Side-chain recognition between a nanobody and a Sporomusa nucleotidyltransferase domain

The surface covered by the nanobody ran along the exposed edge of a beta sheet and onto the helices at either side. At one end, a strand and a helix formed a largely nonpolar groove. At the other, a tryptophan and an isoleucine lay among charged side chains, many of them basic. The target was a polymerase beta nucleotidyltransferase domain-containing protein from Sporomusa, and the sequence used may represent a single domain. All structures and outcomes described here were predicted by computation, and none was checked by experiment.

Target sequence: MMDIHPRHEHIVKTILRRHVPDAAVYAFGSRVALTAKPHSDLDLVIVGKEEIPIHCMHLLEEAFADSDLPFRVDVLDWHVIPDDFRKHIIKCREAICTGDGSR

Starting nanobody sequence: QVQLQESGGGSVQAGGSLRLSCVASGSVDDIFITDWYRQAPGKQRELVAGISSNGYTAYGDFVKGRFTISRDNAKNTVYLQMDSLKPEDTAVYYCAATGYGSLFGGPDYWGHGTQVTVSS

In silico complex, binder last:
């Protein structure tokens, strides 16, 4: 569960479904560690079957920058991040689910 | 669509072992993570173990090294080896899968569950 207003979550999901419909997406960082402030960045990892083409990532970043969100959204590609970070994402996924199963 | 079928549940004495199997069928290439969850009567469902398509694993804190998740890609099967079983491990165990395209959510697909009963 992300620490994010439902209206903002809707915007985020709409953009993700448009640009990376075949990828799984996980949040990490302050928004899932319960340390977020209203304007804290939203950190996402994009998990495609293969590396996402760089131009697709740039379009995704641009879509977030052009949105009505009151915070920056940073996106990382699962296939480009270090091995230790992938382990961290898989592990922290569980903490997210136990925080709020309804969201 | 993905279908998941669990097997391997049963009754065992405390200290014993069981191996659960989860066979996936359908669009199996769309699976990013396969998980085992468990739910005891009157309790919330909790993550036991998970394995990603590229082999990263995670375990619930209560496992404390007693269980091991693994995968046989040729058989589209994920296993949960459960050793040193305790009565508190008694629960229905569910296989679950999360596909590519999942946004911030829990698993997209669930099996019907297999009962594990550990007697003292």
């Amino acid at each position: 569960m992300m620490d994010i207003h439902p209206r903002h979550e809707h915007i985020v999901k709409t953009i993700l479904r448009r640009h990376v419909p075949d990828a799984a997406v996980y949040a990490f960082g302050s928004r899932v560690a319960l340390t977020a402030k209203p304007h804290s960045d939203l950190d996402l990892v994009i998990v495609g079957k293969e590396e996402i083409p760089i131009h697709c990532m740039h379009l995704l970043e641009e879509a977030f920058a052009d949105s009505d969100l009151p915070f920056r959204v940073d996106v990382l590609d699962w296939h480009v991040i270090p091995d230790d970070f992938r382990k961290h994402i898989i592990k922290c996924r569980e903490a997210i689910c136990t925080g709020d199963g309804s969201r | 669509q993905v279908q998941l079928q669990e097997s391997g549940g049963g009754s065992v004495q405390a200290g014993g072992s069981l191996r659960l199997s989860c066979v996936a069928s359908g669009s199996v290439d769309d699976i990013f993570i396969t998980d085992w969850y468990r739910q005891a009567p009157g309790k919330q469902r909790e993550l036991v173990a998970g394995i990603s398509s590229n082999g990263y694993t995670a375990y619930g804190d209560f496992v404390k090294g007693r269980f091991t998740i693994s995968r046989d890609n040729a058989k589209n099967t994920v296993y949960l080896q459960m050793d040193s079983l305790k009565p508190e491990d008694t629960a229905v165990y569910y296989c679950a899968a999360t596909g590519y395209g999942s946004l911030f959510g829990g698993p997209d697909y669930w099996g019907h569950g297999t009962q594990v009963t550990v007697s003292s």

Residues are numbered sequentially along each chain, without an antibody numbering scheme. Substitutions always refer to the nanobody. Each variant was made from, and compared with, the best design up to that point, called the parent.

The first variant combined F32P, T57R and L103G. In CDR1, F32 lay against target Y26, V47, W78 and I90. T57 in CDR2 grazed target I90, and L103 in CDR3 rested on target K13, L16, R17 and V25. Predicted affinity was far lower, and the starting design was kept. No reliable binding geometry emerged. Removing two large nonpolar side chains was a plausible cause, although the three substitutions could not be separated.

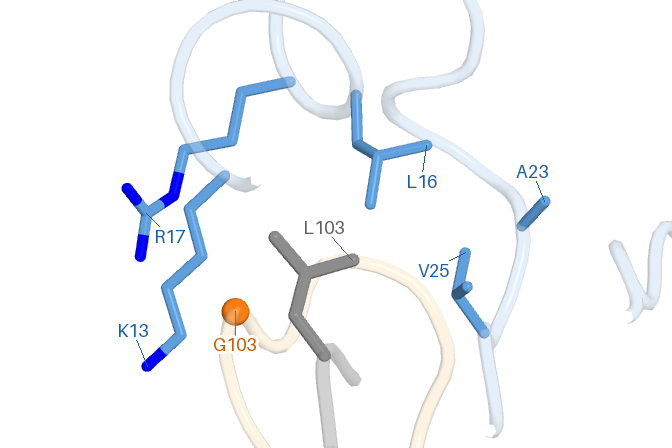
L103G, laid onto the parent's pose, is shown near target K13, L16, R17 and V25, with the old side chain gray, the new one orange and target residues blue. In every panel, a dashed line is a polar contact in that particular model; only those that persist from model to model count as bonds in the text.

N54D altered a CDR2 asparagine that leaned on target W78. The variant was predicted to bind more tightly and became the parent. D54 kept that contact and added a hydrogen bond to W78, while nanobody Y56 lost touch with target I90. A carboxylate is a good acceptor for an indole NH, which probably accounted for the gain.

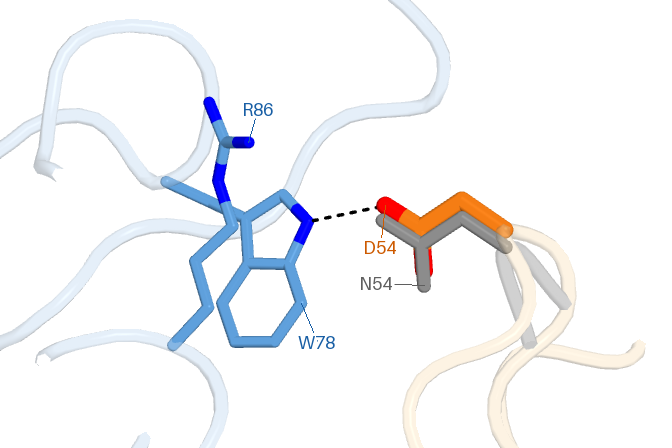
N54D is shown with target W78 and R86.

Y56V replaced a CDR2 tyrosine that contacted target W78, D83, R86 and K87 and hydrogen-bonded to D83 and R86. Predicted affinity was essentially unchanged, so the tyrosine stayed. Valine gave up the hydrogen bonds but touched target W78, R86, K87 and I90. Nonpolar contact apparently made up for polar bonds that may have been worth little in competition with water.

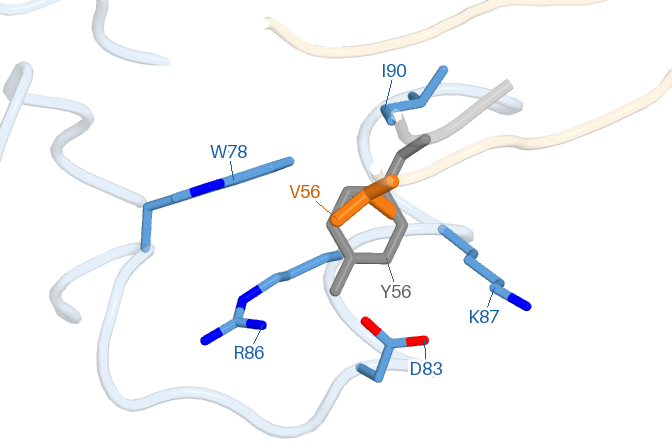
Y56V is shown among target W78, D83, R86, K87 and I90.

D29E lengthened a CDR1 side chain that only brushed target K49. The predicted effect was neutral, and the substitution was not adopted. Glutamate remained just as peripheral, its extra reach producing no salt bridge.

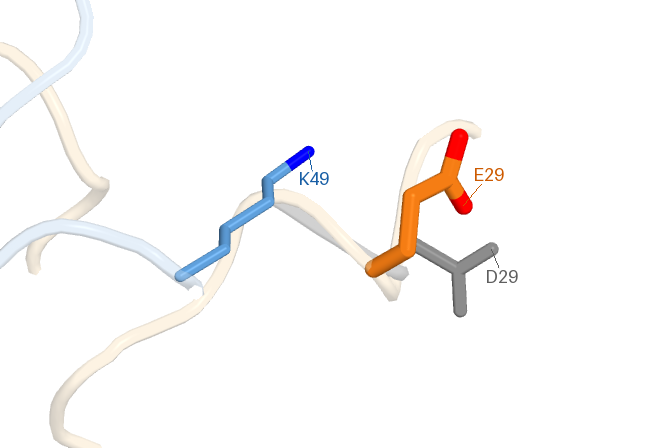
D29E is shown beside target K49.

D29S, T34M and A58G were introduced together. D29 skirted target K49, T34 made no lasting contact, and A58 in CDR2 sat against target I90 and K91. This variant scored below the parent and was dropped. S29 stayed marginal, M34 did not engage the target, and G58 had little contact with I90 and K91, although nanobody Y37 gained a contact with target E94. The lost methyl group at position 58 may have mattered, as may an internal effect of the methionine.

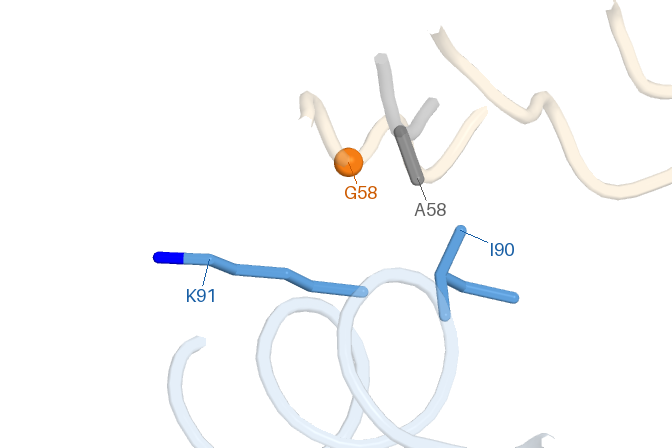
A58G is shown with target I90 and K91.

The next variant carried S52T, A58E and L103I. S52 in CDR2 lightly touched target W78 and I90, A58 met target I90 and K91, and L103 lay in the groove by target K13, L16, R17 and V25. Predicted affinity was higher, and all three entered the parent. T52 settled against I90, and I103 kept the leucine's partners. E58 retained the alanine's contacts and formed a salt bridge with target R93, despite approaching the like charge of target E94. Added packing and charge pairing were both credible contributors.

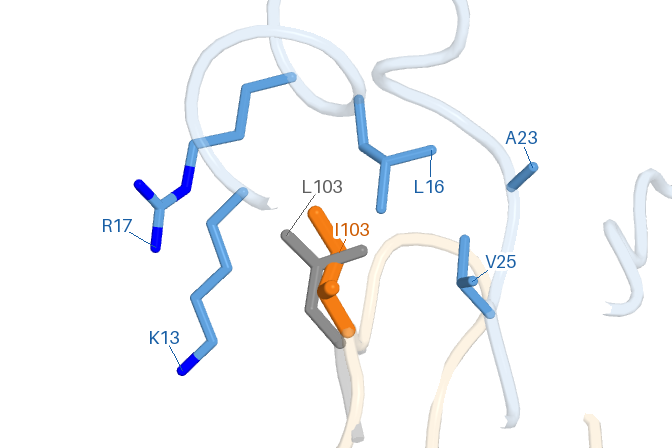
L103I is shown against target K13, L16, R17 and V25.

E58D, T98V and F104W followed. E58 had contacted target I90 and K91 and paired with target R93, and T98 in CDR3 had grazed target Y26. F104 had filled the groove among target M2, V12, K13, V25, Y26 and L44, its backbone hydrogen-bonded to V25. The combination was predicted to bind more tightly and became the new parent. D58 paired with K91 and no longer crowded target E94, while V98 remained marginal. W104 preserved the backbone bond, exchanged contact with Y26 for target L16, and hydrogen-bonded to target E9. An indole seemed well suited to a nonpolar pocket with an acidic rim, but relief of repulsion at position 58 could also have helped.

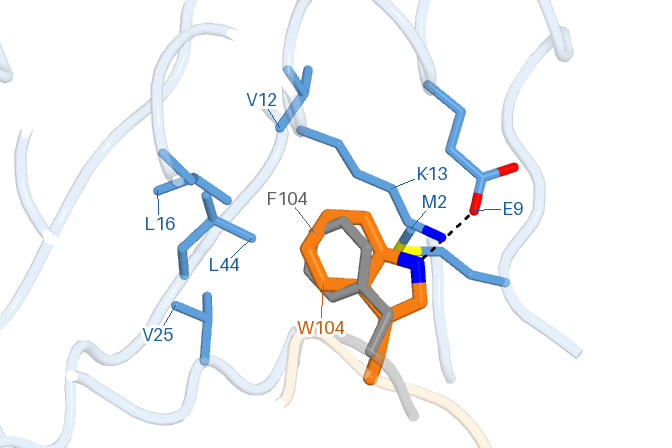
F104W is shown among target M2, E9, V12, K13, L16, V25 and L44.

Another variant joined I33V, Y56A and S102D. I33 in CDR1 lay along target R93, Y56 spanned target W78, D83, R86 and K87, and S102 in CDR3 made a backbone hydrogen bond to target V25. The predicted effect was strongly negative, and the parent was retained. V33 only skimmed target Y26 and R93, and A56 lost its hold on the target. D102 kept the backbone bond, and nanobody T52 gained contact with W78. Since valine had been tolerated at position 56, alanine may simply have been too small, though the other substitutions could have shared the cost.

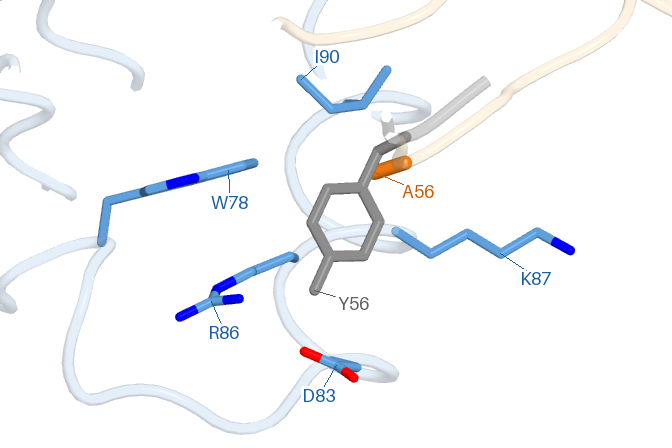
Y56A is shown with target W78, D83, R86, K87 and I90.

I103D put a charge in place of the isoleucine resting on target K13, L16 and V25. The variant was predicted to bind far more weakly and was discarded. Aspartate still touched K13 and formed a salt bridge with target R17, but contact with L16 and V25 vanished, as did the backbone bond from nanobody W104 to V25. An exposed ion pair apparently could not repay the loss of nonpolar burial and strand pairing.

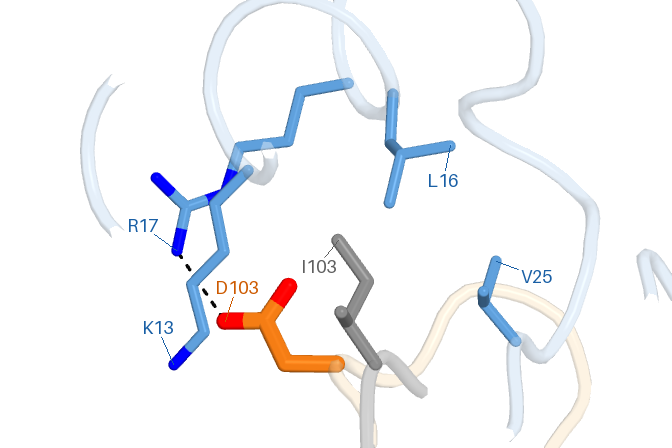
I103D is shown with target K13, L16, R17 and V25.

D35E extended the CDR1 aspartate that formed a salt bridge with target R93. Predicted affinity was lower, so aspartate remained. The bridge survived, leaving no obvious explanation in the contacts. The longer side chain may have paid more to hold the same geometry.

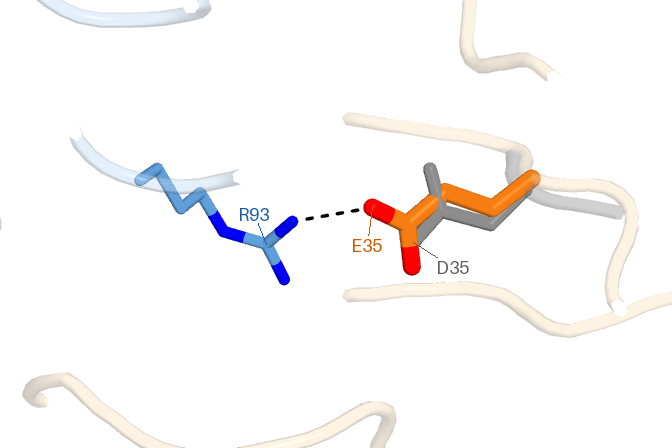
D35E is shown with target R93.

I33L, Y59E and Y100W were then combined. I33 contacted target R93, Y59 in CDR2 brushed target K91, and Y100 in CDR3 lay across target V47, G48 and K49. The variant scored far below the parent and was set aside. Each new residue kept its predecessor's partners, and nanobody T52 gained contact with target W78. However, nanobody D30 lost its salt bridge to K49, and nanobody D54 no longer lay against W78. Altered side-chain shapes may have displaced neighboring contacts, but no single substitution could be blamed.

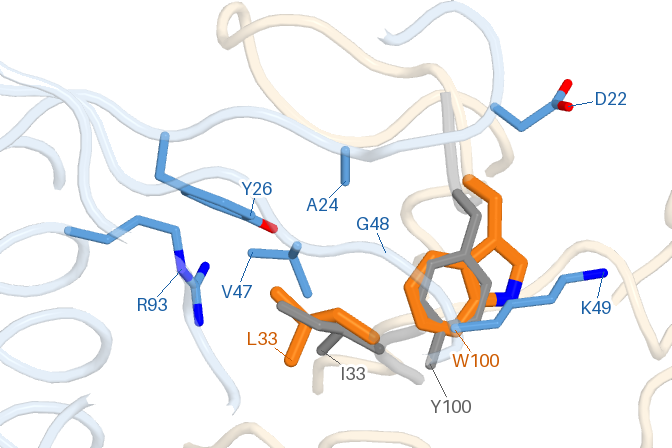
Y100W and I33L are shown with target Y26, V47, G48, K49 and R93.

Y100Q, G101A and G106F all fell in CDR3. Y100 covered target V47, G48 and K49, G101 made a backbone hydrogen bond to target A23, and G106 had no persistent partner. Together they were expected to hurt binding severely, and none was kept. The complex could not be modelled with confidence. Losing the aromatic ring, or the backbone freedom of the glycines, might have kept the loop from fitting the sheet edge.

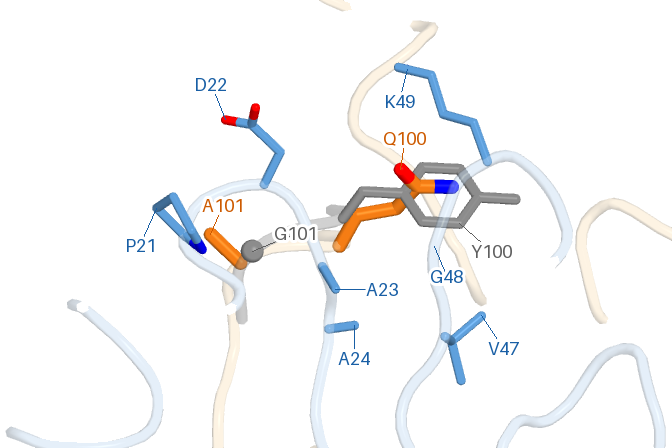
Y100Q and G101A are shown near target A23, V47, G48 and K49.

A further variant comprised Y59K, I103Y and G106S. Y59 lay at the fringe near target K91, I103 contacted target K13, L16 and V25, and G106 stood clear. Predicted binding was weaker, and the parent stayed in place. K59 grazed target E94, and S106 found no stable partner. Y103 kept the isoleucine's contacts and reached target R17, hydrogen-bonding to its backbone. Nearby, nanobody W104 traded L16 for target Y26. Elsewhere, nanobody I33 gained contact with Y26, and T52 replaced D54 in packing against target W78. The bulkier ring may have nudged W104 out of place, though the cause was not isolated.

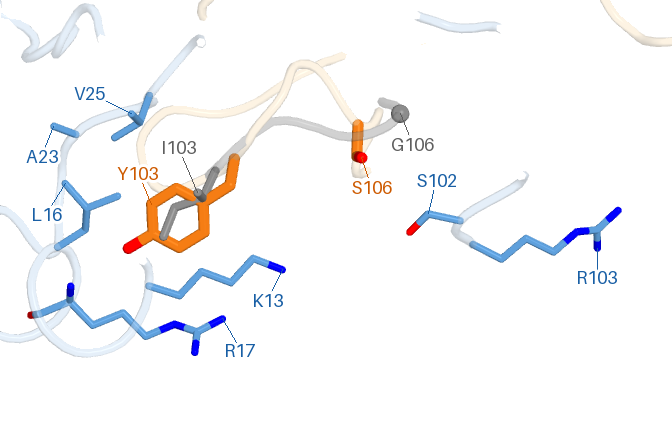
I103Y and G106S are shown with target residues including K13, L16, R17 and V25.

I103Y was also paired with F32L and Y56R. Besides the groove contacts of I103, this altered those of F32 with target Y26, V47, W78 and I90, and of Y56 with target W78, D83, R86 and K87. Predicted affinity was much lower, and the variant was abandoned. No dependable pose was found. Because Y103 had previously allowed one, suspicion fell on the loss of the F32 ring and on an arginine placed beside basic target residues.

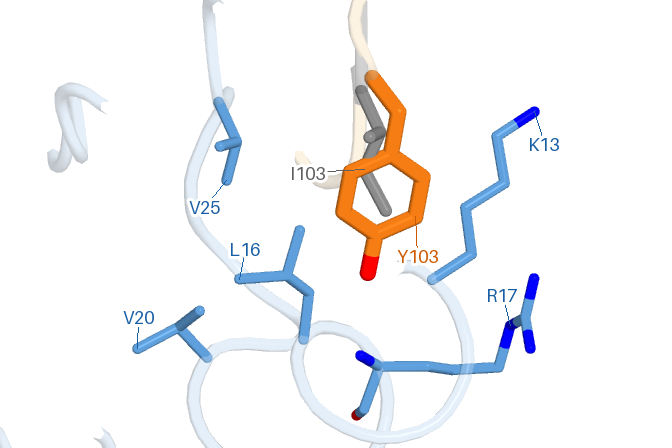
I103Y is shown with target K13, L16, R17, V20 and V25.

D29S, taken alone, removed the charge from the residue skirting target K49. The variant scored about level with the parent, which was retained. S29 made a hydrogen bond involving the backbone with K49, to no evident benefit. Together with D29E, this suggested a permissive position and pointed to T34M or A58G as the source of the earlier loss.

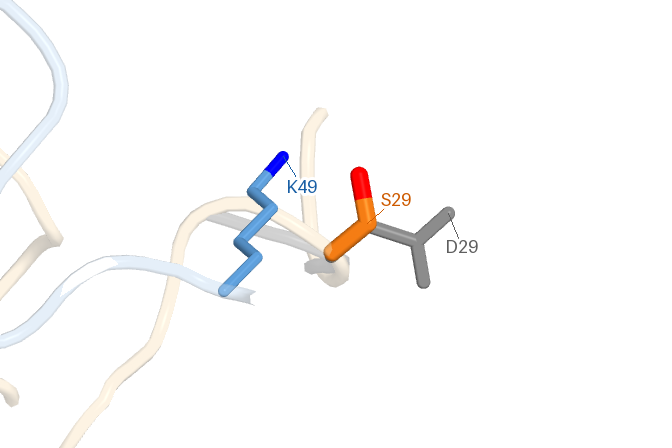
D29S is shown beside target K49.

I33Q made a polar residue of the isoleucine lying along target R93. The predicted effect was negative, and isoleucine was kept. Glutamine contacted and hydrogen-bonded to both target Y26 and R93, but CDR3 rearranged. Nanobody I103 lost contact with target V25, and W104 lost packing against V25 and target L16. W104 instead reached target A27, and nanobody G105 made a backbone bond to V25. The local gains seemed to come at the expense of a snug fit in the groove.

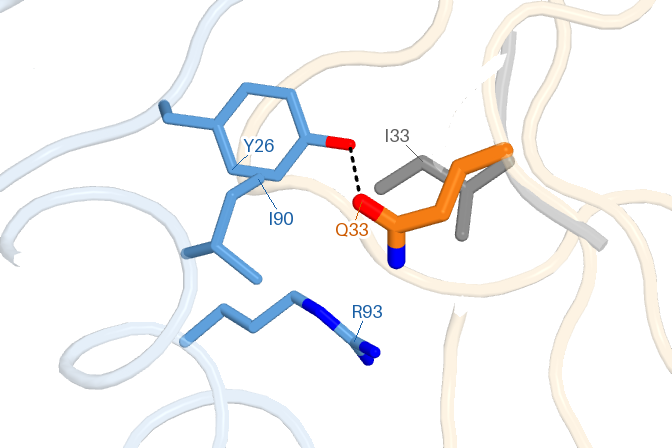
I33Q is shown with target Y26, I90 and R93.

Y100R replaced the ring covering target V47, G48 and K49. This variant was predicted to bind much more weakly and was not retained. Arginine hydrogen-bonded to the G48 backbone and touched K49 but left V47. Nanobody I33 gained contact with target Y26, while the salt bridge from nanobody D30 to K49 disappeared. That bridge had also been lost in the variant containing Y100W, suggesting that tyrosine helped position the lysine. A positive charge beside K49 probably added to the penalty.

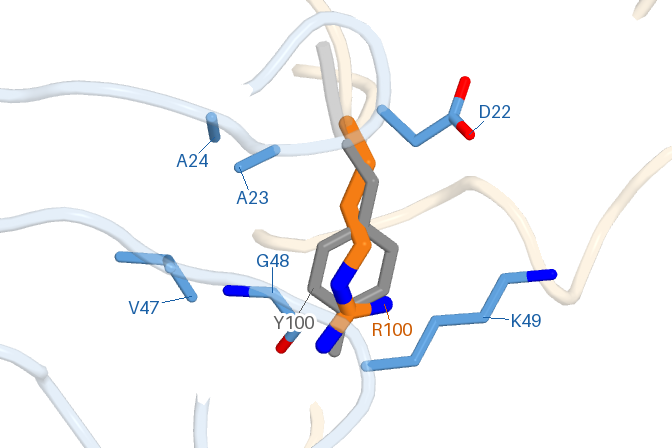
Y100R is shown with target residues including V47, G48 and K49.

D35E reappeared alongside Y59L and P107R. D35 paired with target R93, Y59 just reached target K91, and P107 in CDR3 had no regular contact. The set was expected to hurt binding and was dropped. E35 kept the bridge, L59 fell out of contact, and R107 touched target C97 while approaching the like charge of R93. Nanobody D58 gained a bridge to R93, and W104 again exchanged target L16 for Y26. D35E had been unfavorable alone, so repulsion from R107 was not needed to explain the result.

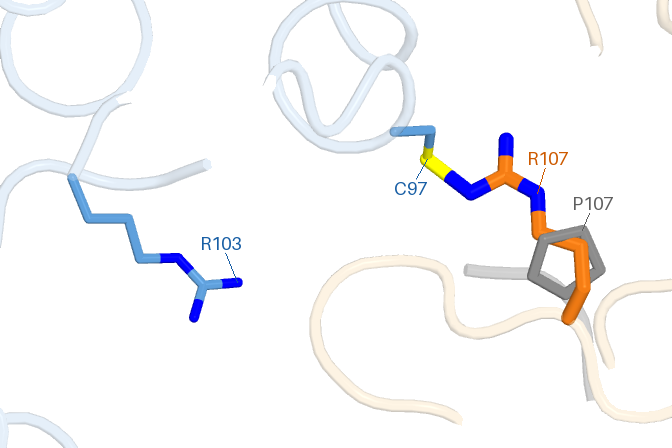
P107R is shown with target C97 and R103.

F32N, D54I and S102F altered all three loops. F32 lay among target Y26, V47, W78 and I90, D54 hydrogen-bonded to W78, and the S102 backbone paired with target V25. The variant scored far below the parent and was discarded. Its placement on the target was too uncertain to interpret. It had surrendered an aromatic contact and a favorable hydrogen-bond acceptor while adding bulk at the sheet edge, any of which could have been costly.

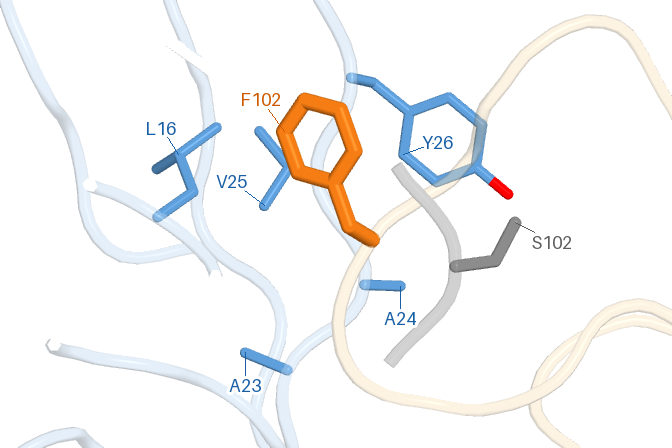
S102F, laid onto the parent's pose, is shown near target L16, A23, A24, V25 and Y26.

The best design overall was therefore the parent carrying S52T, N54D, A58D, T98V, L103I and F104W. Its predicted affinity was far higher than that of the starting nanobody, and its interface was modelled with confidence.

Final nanobody sequence: QVQLQESGGGSVQAGGSLRLSCVASGSVDDIFITDWYRQAPGKQRELVAGITSDGYTDYGDFVKGRFTISRDNAKNTVYLQMDSLKPEDTAVYYCAAVGYGSIWGGPDYWGHGTQVTVSS

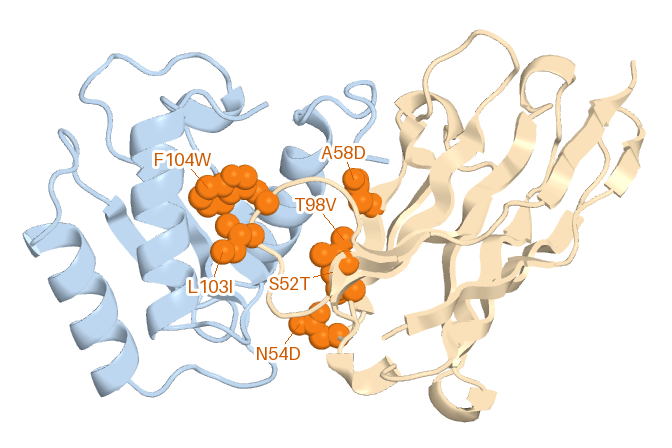
The final complex is shown with the target pale blue, the nanobody pale orange, and side chains that differ from the start as orange spheres.

The predictions favored a binder whose CDR3 paired with the target's sheet edge, through backbone bonds from G101 to target A23 and from S102 and W104 to target V25. The adjoining groove was best served by an aliphatic residue at position 103 and a large aromatic at 104, where tryptophan could also reach target E9. Tyrosine was preferred at position 100, over target V47 to K49, and isoleucine at 33. Phenylalanine at 32 appeared important, since every variant lacking it lost a reliable pose, although it was never changed alone.

Around this core, the predictions favored aspartates at nanobody positions 30, 35 and 58, facing target K49, R93 and K91, and at 54, accepting a hydrogen bond from target W78. Threonine at 52 lay against target I90. Position 56 accepted tyrosine or valine, and position 29 was permissive. The predictions argued against a negative charge at 103, a positive charge at 100, a longer acid at 35, and new polar contacts gained by disturbing the nonpolar fit of CDR3.